Substitutions in a nanobody against a Nocardia DUF2945 protein

The target is a DUF2945 domain-containing protein from Nocardia: MFDKLAVGDSVAWWADSHGRGVEAHDPKAVLRSGRVVSVHHHPTEPNRVVACLVECRAPAAGVYIATIRPDQGHQPTVLTRADDH

The starting nanobody, numbered sequentially along its chain as the target is: QVQLQESGGGLVQPGGSLRLSCAASGLTSSVYLMSWYRQAPGKERELVATTFSRSDSTQYADSVKGRFTISRDNAKNTVSLQMNSLKPEDTAVYYCNLYSFRDGEQDKYWGQGTQVTVSS

This is the structural model for those sequences.
């Protein structure tokens, strides 16, 4: 899942108010979404993604950066791929 | 703006079936997530099923897996919920929910709800 993310992809994920990843059916779940702006790999395992930075937009906050991480339980779904002609 | 119209609720005996439908109008994006939520009296609203417009992946609450099936018709921007083997604990108002995604923004919409009552 994370290893298929690319810069420019639009993604969505479910998180609680503390930013931890949760299942969609969790009562605390809030749907977050944005565009991947960087993908970070494990320093000694180059195919293993450890984090992605996602540019998000909110009405009150404007544009901000969220970090999604497998070790925080985030399970991003790709909404659209960066490959756009 | 986006409007959601639910239909198909009603009264049914335990073990019976119902099919809910939700039509979305006013969509300006082909990228959206449609869900069914339900709320029983005195309980918090809970997710029942969700589907994404651009893939076949679906998610279900554990309490409905194997009994409920969500499906969609992207040409009509419609989602349906086939509810089989209904139980009294499925009694609730069922709400259609839609997240629309465009230009890095998401917008959330709710329907007005349709009552499902499962009773002898």
């Amino acid at each position: 899942m994370f290893d298929k993310l690319a810069v420019g992809d639009s993604v969505a994920w479910w998180a609680d108010s503390h930013g931890r990843g949760v299942e969609a059916h969790d009562p605390k779940a809030v749907l977050r979404s944005g565009r991947v702006v960087s993908v970070h790999h494990h320093p000694t395992e180059p195919n293993r993604v450890v984090a992605c930075l996602v540019e998000c937009r909110a009405p009150a906050a404007g544009v901000y950066i969220a970090t999604i991480r497998p070790d925080q339980g985030h399970q991003p779904t790709v909404l659209t791929r960066a490959d756009d002609h | 703006q986006v409007q959601l119209q639910e239909s198909g609720g009603g009264l049914v005996q335990p073990g019976g079936s119902l099919r809910l439908s939700c039509a979305a109008s006013g969509l300006t994006s082909s990228v959206y997530l449609m869900s069914w939520y339900r709320q029983a009296p005195g309980k918090e609203r809970e997710l029942v099923a969700t589907t994404f417009s651009r893939s076949d992946s679906t998610q279900y609450a554990d309490s409905v897996k194997g009994r409920f099936t969500i499906s969609r018709d992207n040409a009509k921007n419609t989602v349906s919920l086939q509810m089989n083997s209904l139980k009294p604990e499925d009694t609730a108002v069922y709400y259609c929910n839609l997240y629309s995604f465009r230009d890095g923004e998401q917008d959330k919409y709710w329907g007005q709800g349709t009552q499902v009552t499962v009773s002898s």

All structures and effects on binding are computed predictions, not measurements.

1. Problem: What does V31→L, in the nanobody's CDR1, do to binding? Solution: It is predicted to weaken binding, so the starting sequence remains the working design. V31 rests against target L79, whereas the leucine variant cannot be placed on the target with confidence. Both side chains are hydrophobic, so leucine's extra length or different branching may be the difficulty.

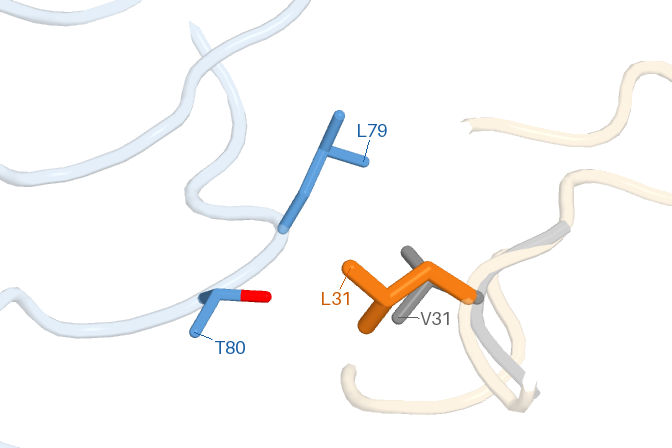
V31→L beside target L79 and T80, with the old side chain in gray, the new one in orange and target residues in blue. Only one of the repeated predictions is pictured each time, with dashes for its possible hydrogen bonds; some don't hold up in repeat predictions, and the text doesn't count them.

2. Problem: How does the design fare with F101→L in CDR3? Solution: It is far less likely to bind, by the model, and F101 stays. The phenylalanine lies across target L31, S33 and L79, and with leucine no reliable binding arrangement emerges. A broad, flat ring probably covers this partly hydrophobic surface in a way that a smaller, branched side chain cannot.

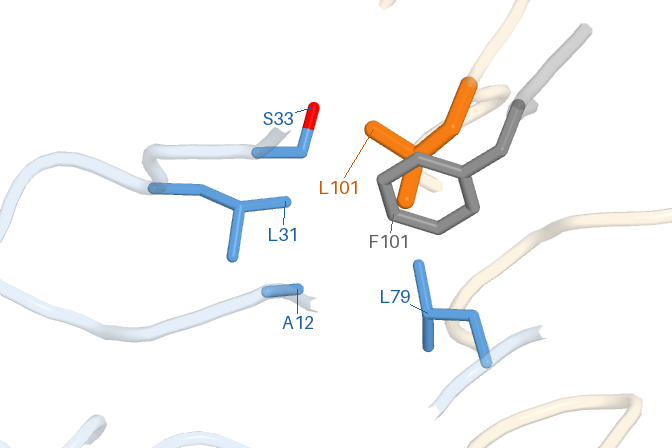
F101→L with target A12, L31, S33 and L79.

3. Problem: What follows from R54→S in CDR2? Solution: Predicted binding is essentially unchanged, and the substitution is not adopted. In this design R54 only grazes target L79 and T80. Serine makes a hydrogen bond to the backbone of target L79, and nanobody F52 gains a contact with target A12, but these additions bring no clear advantage.

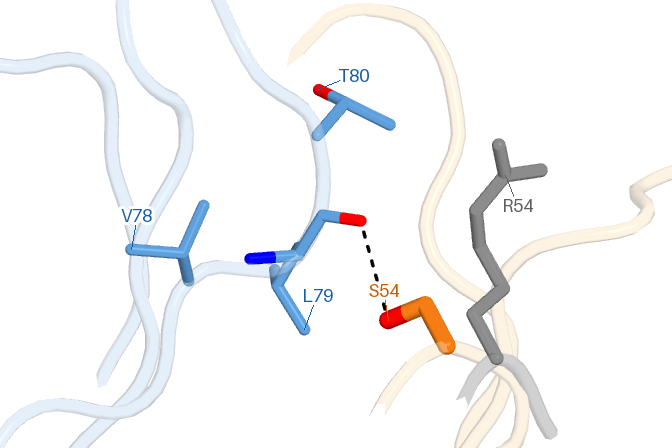
R54→S near target V78, L79 and T80.

4. Problem: What is the effect of F52→Y, which adds a hydroxyl to a CDR2 ring? Solution: It is expected to enhance affinity, and this variant becomes the working design. Tyrosine sits against target T77 and L79, as phenylalanine does. The gains appear elsewhere: nanobody L33 meets target L31, nanobody Q59 hydrogen-bonds to target W14, and nanobody A61 touches target H25. The hydroxyl may therefore help by shifting how the wider binding surface settles.

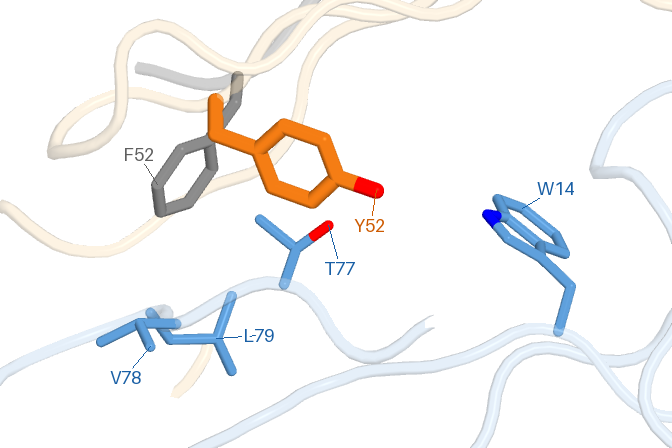
F52→Y among target W14, T77, V78 and L79.

5. Problem: How does G104→P in CDR3 affect the design? Solution: It is predicted to diminish binding sharply, and glycine is retained. G104 only brushes target R57, yet the proline variant has no dependable placement on the target. So slight a contact does not explain the loss. Proline restricts the backbone and may prevent a loop shape that glycine allows.

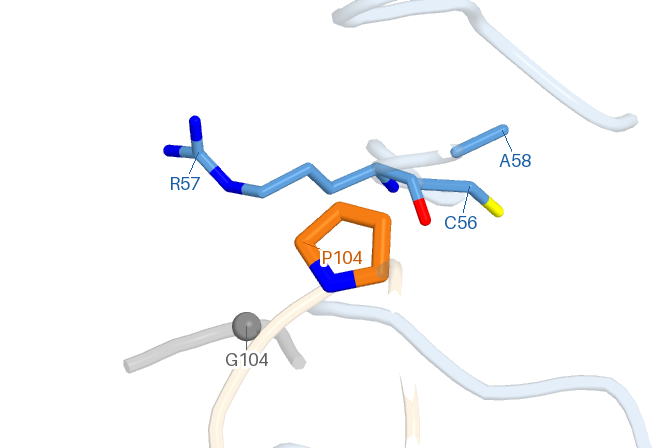
G104→P, laid onto the earlier design's pose, with target C56, R57 and A58.

6. Problem: What happens when R54→S in CDR2 is combined with F101→H in CDR3? Solution: The variant ranks far lower, and neither substitution is kept. In the working design, R54 now lies against target T80 and forms a salt bridge with target D84, while F101 covers target L31, S33 and L79. The variant yields no convincing complex. Losing the charge pair, placing a more polar ring against two leucines, or both could be responsible.

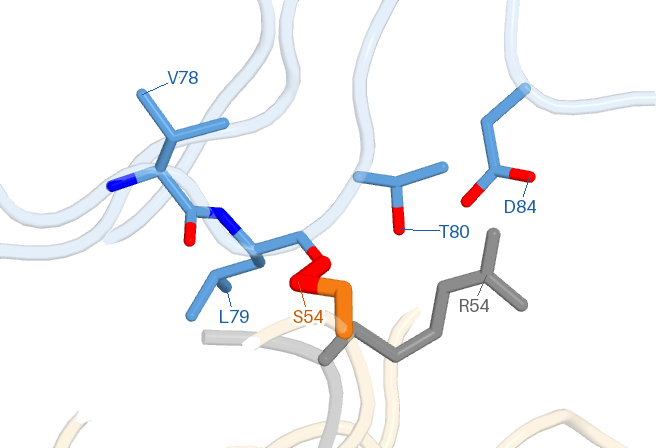
R54→S with target V78, L79, T80 and D84.

7. Problem: How do Y52→F and S55→D, both in CDR2, work together? Solution: They are expected to reduce affinity, so the working design stands. F52 contacts target T77, V78 and L79, while D55 finds no steady partner where serine skims target T77 and V78. Nanobody R54 gains a hydrogen bond to the backbone of target L79, but Q59 loses its bond to target W14 and A61 leaves target H25. Both lost contacts arrived with tyrosine, which suggests that the reversal contributes, although the aspartate's share cannot be separated.

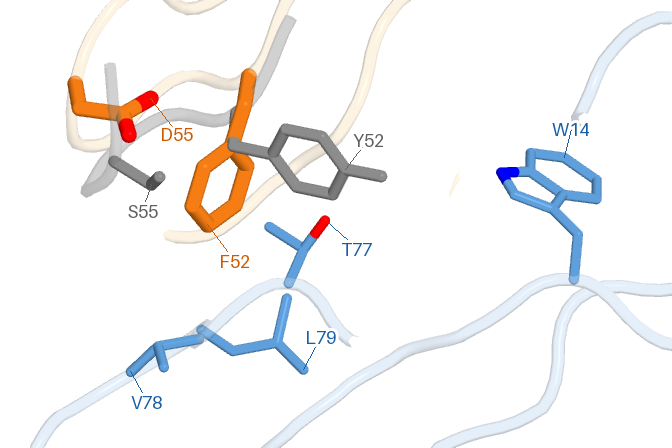
Y52→F and S55→D alongside target W14, T77, V78 and L79.

8. Problem: Where does a variant with L33→I in CDR1 rank? Solution: It ranks about level with the working design and is not carried forward. Isoleucine preserves the contact with target L31 and also reaches target L79. Meanwhile, nanobody Y52, A61 and F101 lose their contacts with target L79, H25 and L31, respectively. The packing seems to be redistributed without a net benefit.

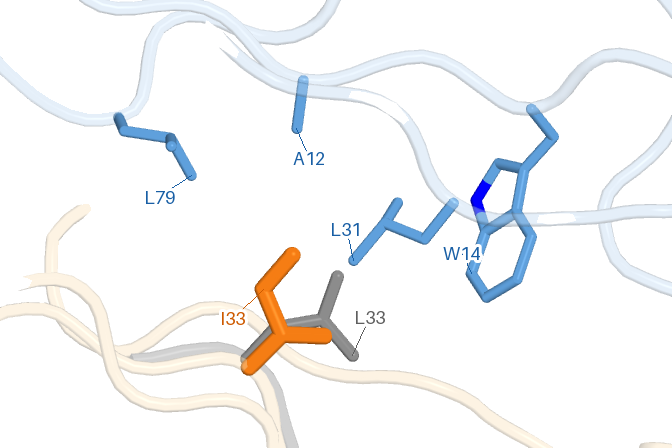
L33→I with target A12, W14, L31 and L79.

9. Problem: What does Q59→G in CDR2 mean for binding? Solution: By the model, the variant is much less likely to bind, and Q59 remains. Glutamine hydrogen-bonds to target W14 and rests on target A24. Glycine has no side chain for either role, and the variant's position on the target becomes uncertain. The reach and polar tip of glutamine probably matter, though added backbone flexibility could also play a part.

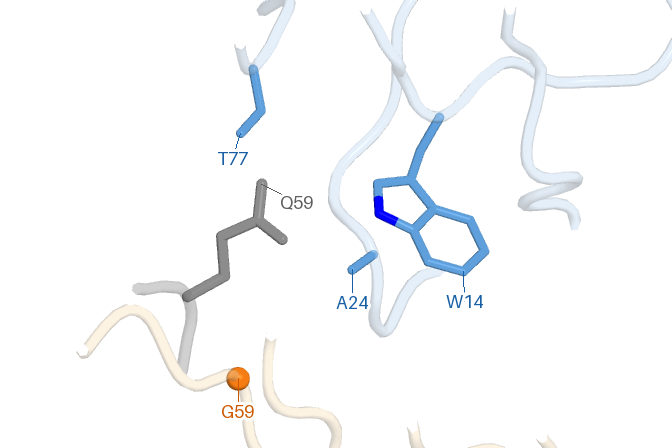
Q59→G near target W14, A24 and T77.

10. Problem: How does the design respond to L33→V in CDR1? Solution: The substitution is predicted to strengthen binding and joins F52→Y in the working design. Valine still touches target L31, and nanobody Y52 now hydrogen-bonds to target W14. In exchange, Q59 gives up its bond to that tryptophan, Y52 leaves target L79, and F101 leaves target L31. Being smaller than leucine or isoleucine, valine may give the tyrosine room to settle, but these mixed changes do not fully explain the gain.

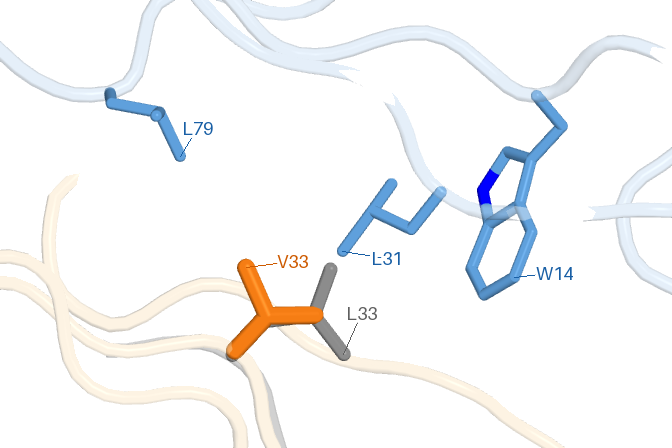
L33→V beside target W14, L31 and L79.

11. Problem: What comes of pairing S57→N in CDR2 with Y99→N in CDR3? Solution: The pair is predicted to boost binding, and both enter the working design. S57 scarcely reaches target T77, whereas the longer asparagine lies against it and forms a hydrogen bond, a natural pairing of amide and threonine. N99 keeps the contact that tyrosine makes with target L31, and nanobody Q59 recovers its bond to target W14. The visible change is greater at position 57, but neither substitution is tested alone, so the credit belongs to the pair.

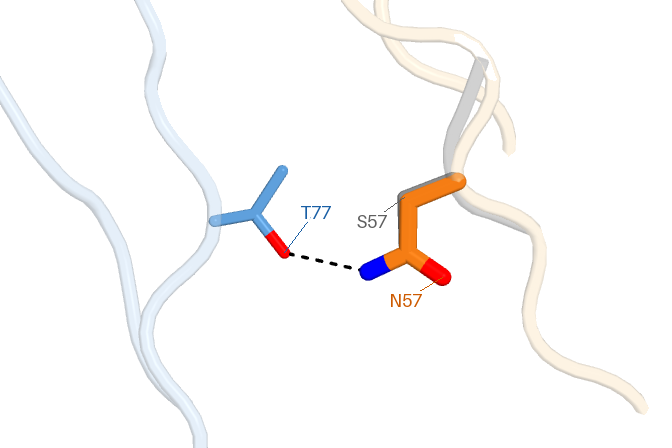
S57→N next to target T77.

12. Problem: What do N99→L and F101→M do together in CDR3? Solution: They are expected to reduce affinity greatly and are set aside. L99 still meets target L31, and M101 keeps the contacts with target S33 and L79 while adding G34. Nanobody Y52 regains target L79, and K108 replaces Q106 as the nanobody's hydrogen-bond partner for the backbone of target L31. However, N57 no longer rests on target T77, and the backbone of nanobody Y60 loses its bond to target H25. The pair may disturb the overall fit, although the contacts do not readily account for so large a drop.

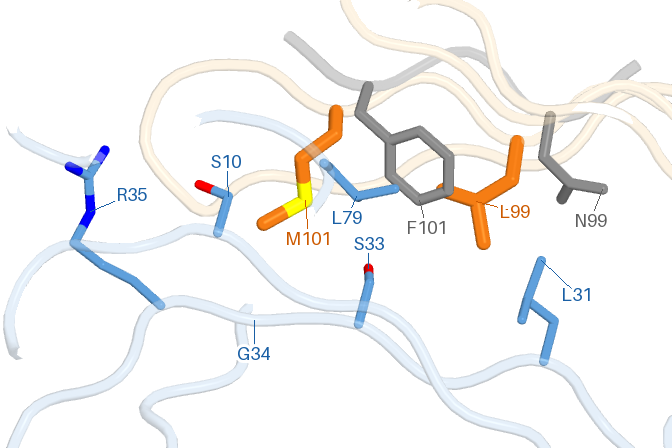
N99→L and F101→M with target L31, S33, G34 and L79.

13. Problem: What is the result of Y52→F alone in CDR2? Solution: The variant ranks lower, and tyrosine stays. Y52 hydrogen-bonds to target W14 and lies on target T77. Phenylalanine touches target W14, T77 and L79 but cannot make that bond, and nanobody L47 and Q59 also lose their interactions with W14. This variant isolates the hydroxyl, which appears to help organize the interface around the tryptophan.

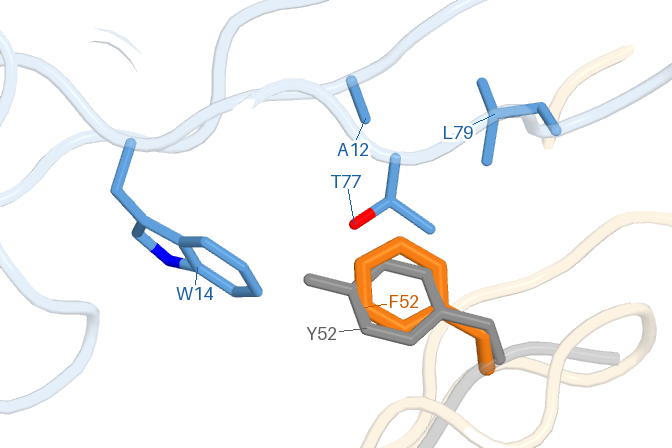
Y52→F among target A12, W14, T77 and L79.

14. Problem: How does G104→R in CDR3 fare? Solution: It is predicted to weaken binding and is not kept. Where glycine hardly meets target R57, arginine lies against target R35 and E55 and forms a salt bridge with the latter. It also brings its positive charge close to target R35 and R57. That repulsion, perhaps with the loss of glycine's backbone freedom, plausibly outweighs the new charge pair.

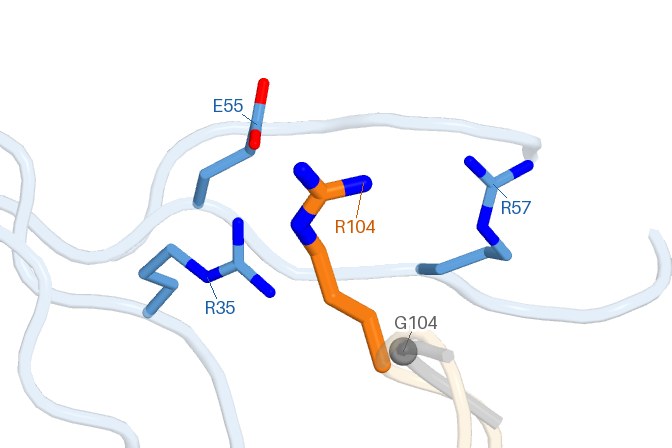
G104→R with target R35, E55 and R57.

15. Problem: What is the effect of the neighboring CDR2 substitutions R54→H and S55→W? Solution: The model makes this variant far less likely to bind, and the working design is unchanged. R54 rests on target L79 and pairs with target D84, while histidine only grazes L79. Tryptophan, for all its size, merely brushes target V78 and R81, much as serine brushes T77 and V78. Nanobody V31 and N57 also lose their packing against target L79 and T77, respectively. The missing salt bridge and the added bulk may both contribute.

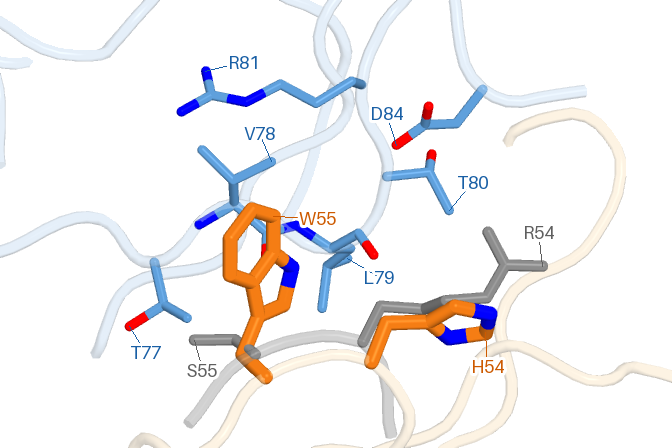
R54→H and S55→W near target T77, V78, L79, R81 and D84.

16. Problem: What happens with R54→N in CDR2? Solution: It is predicted to diminish binding, so arginine is retained. Asparagine hydrogen-bonds to the backbone of target L79, but arginine's packing on that residue and its salt bridge with target D84 disappear, as does the packing of nanobody N57 on target T77. The charge pair seems the more valuable interaction. That would also explain why R54→S is neutral in the starting design, which has no such bridge to lose.

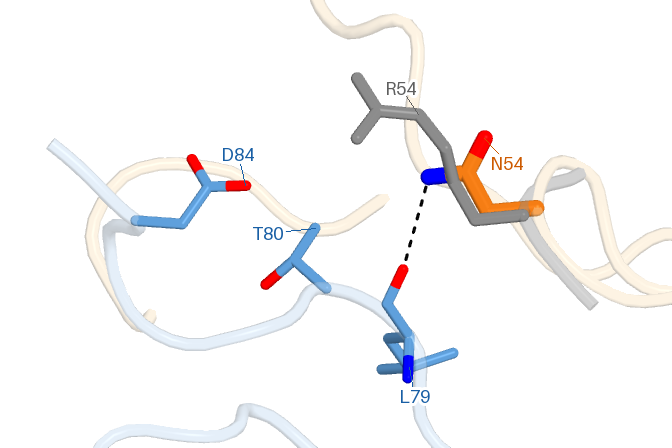
R54→N beside target L79, T80 and D84.

17. Problem: Where does a variant with S55→R in CDR2 and F101→E in CDR3 rank? Solution: It ranks far lower, and neither substitution is adopted. S55 lightly touches target T77 and V78, and F101 sits on target S33 and L79, but the variant cannot be positioned reliably. Glutamate puts a charge where a ring meets a leucine, which is probably costly, though the long arginine may interfere too.

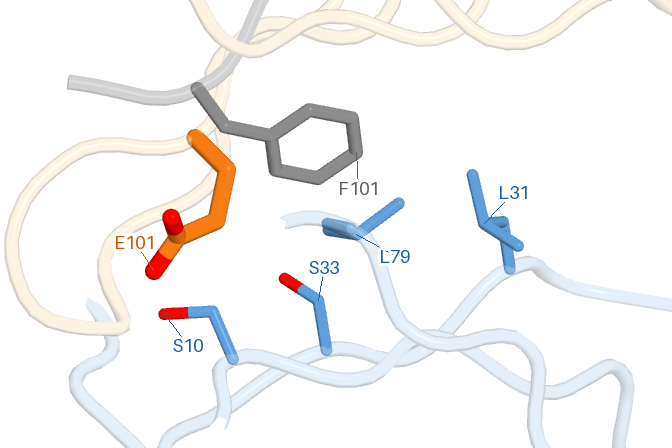
F101→E with target S10, L31, S33 and L79.

The best design overall is variant 11, which carries L33→V, F52→Y, S57→N and Y99→N. It ranks far higher than the starting nanobody, and its interface is predicted with confidence.

Its sequence is: QVQLQESGGGLVQPGGSLRLSCAASGLTSSVYVMSWYRQAPGKERELVATTYSRSDNTQYADSVKGRFTISRDNAKNTVSLQMNSLKPEDTAVYYCNLNSFRDGEQDKYWGQGTQVTVSS

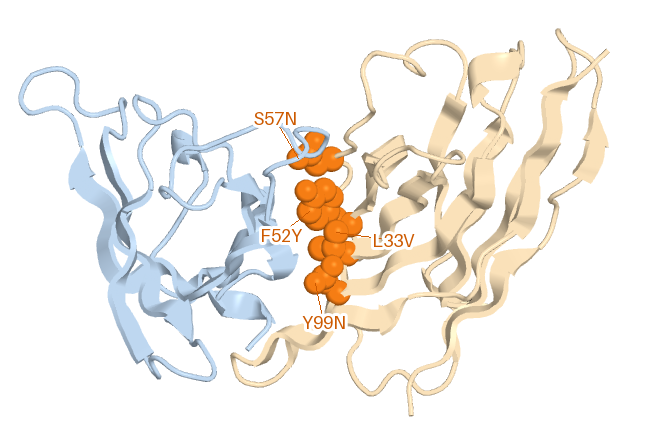
The final complex, with the target in pale blue, the nanobody in pale orange and the side chains that differ from the start as orange spheres.

What does this target want from a binder? The predictions favor nonpolar cover for the leucines on its strands, with nanobody V31 and F101 against target L79 and a compact valine at position 33 against target L31. Position 99 also meets target L31, but it need not be aromatic, since asparagine serves there in a design that also has N57.

Around this cover, the predictions favor well-placed polar groups. Nanobody Y52 and Q59 hydrogen-bond to target W14, N57 to target T77, and Q106 to target S33 and the backbone of target L31. Nanobody R54 and E105 form salt bridges with target D84 and R57, respectively. Framework residues L47, Y60 and A61 meet the target loop containing A24 and H25, although these three, like E105 and Q106, are untested by substitution.

The predictions argue against removing the hydroxyl of Y52, stripping the side chain from Q59, replacing R54 once its salt bridge has formed, lengthening V31 to leucine, or exchanging G104 for proline or arginine. Every variant that replaces F101 ranks far lower, though only leucine is tested alone. Charged or bulky residues at position 55 appear only in lower-ranking pairs, so serine is the cautious choice there.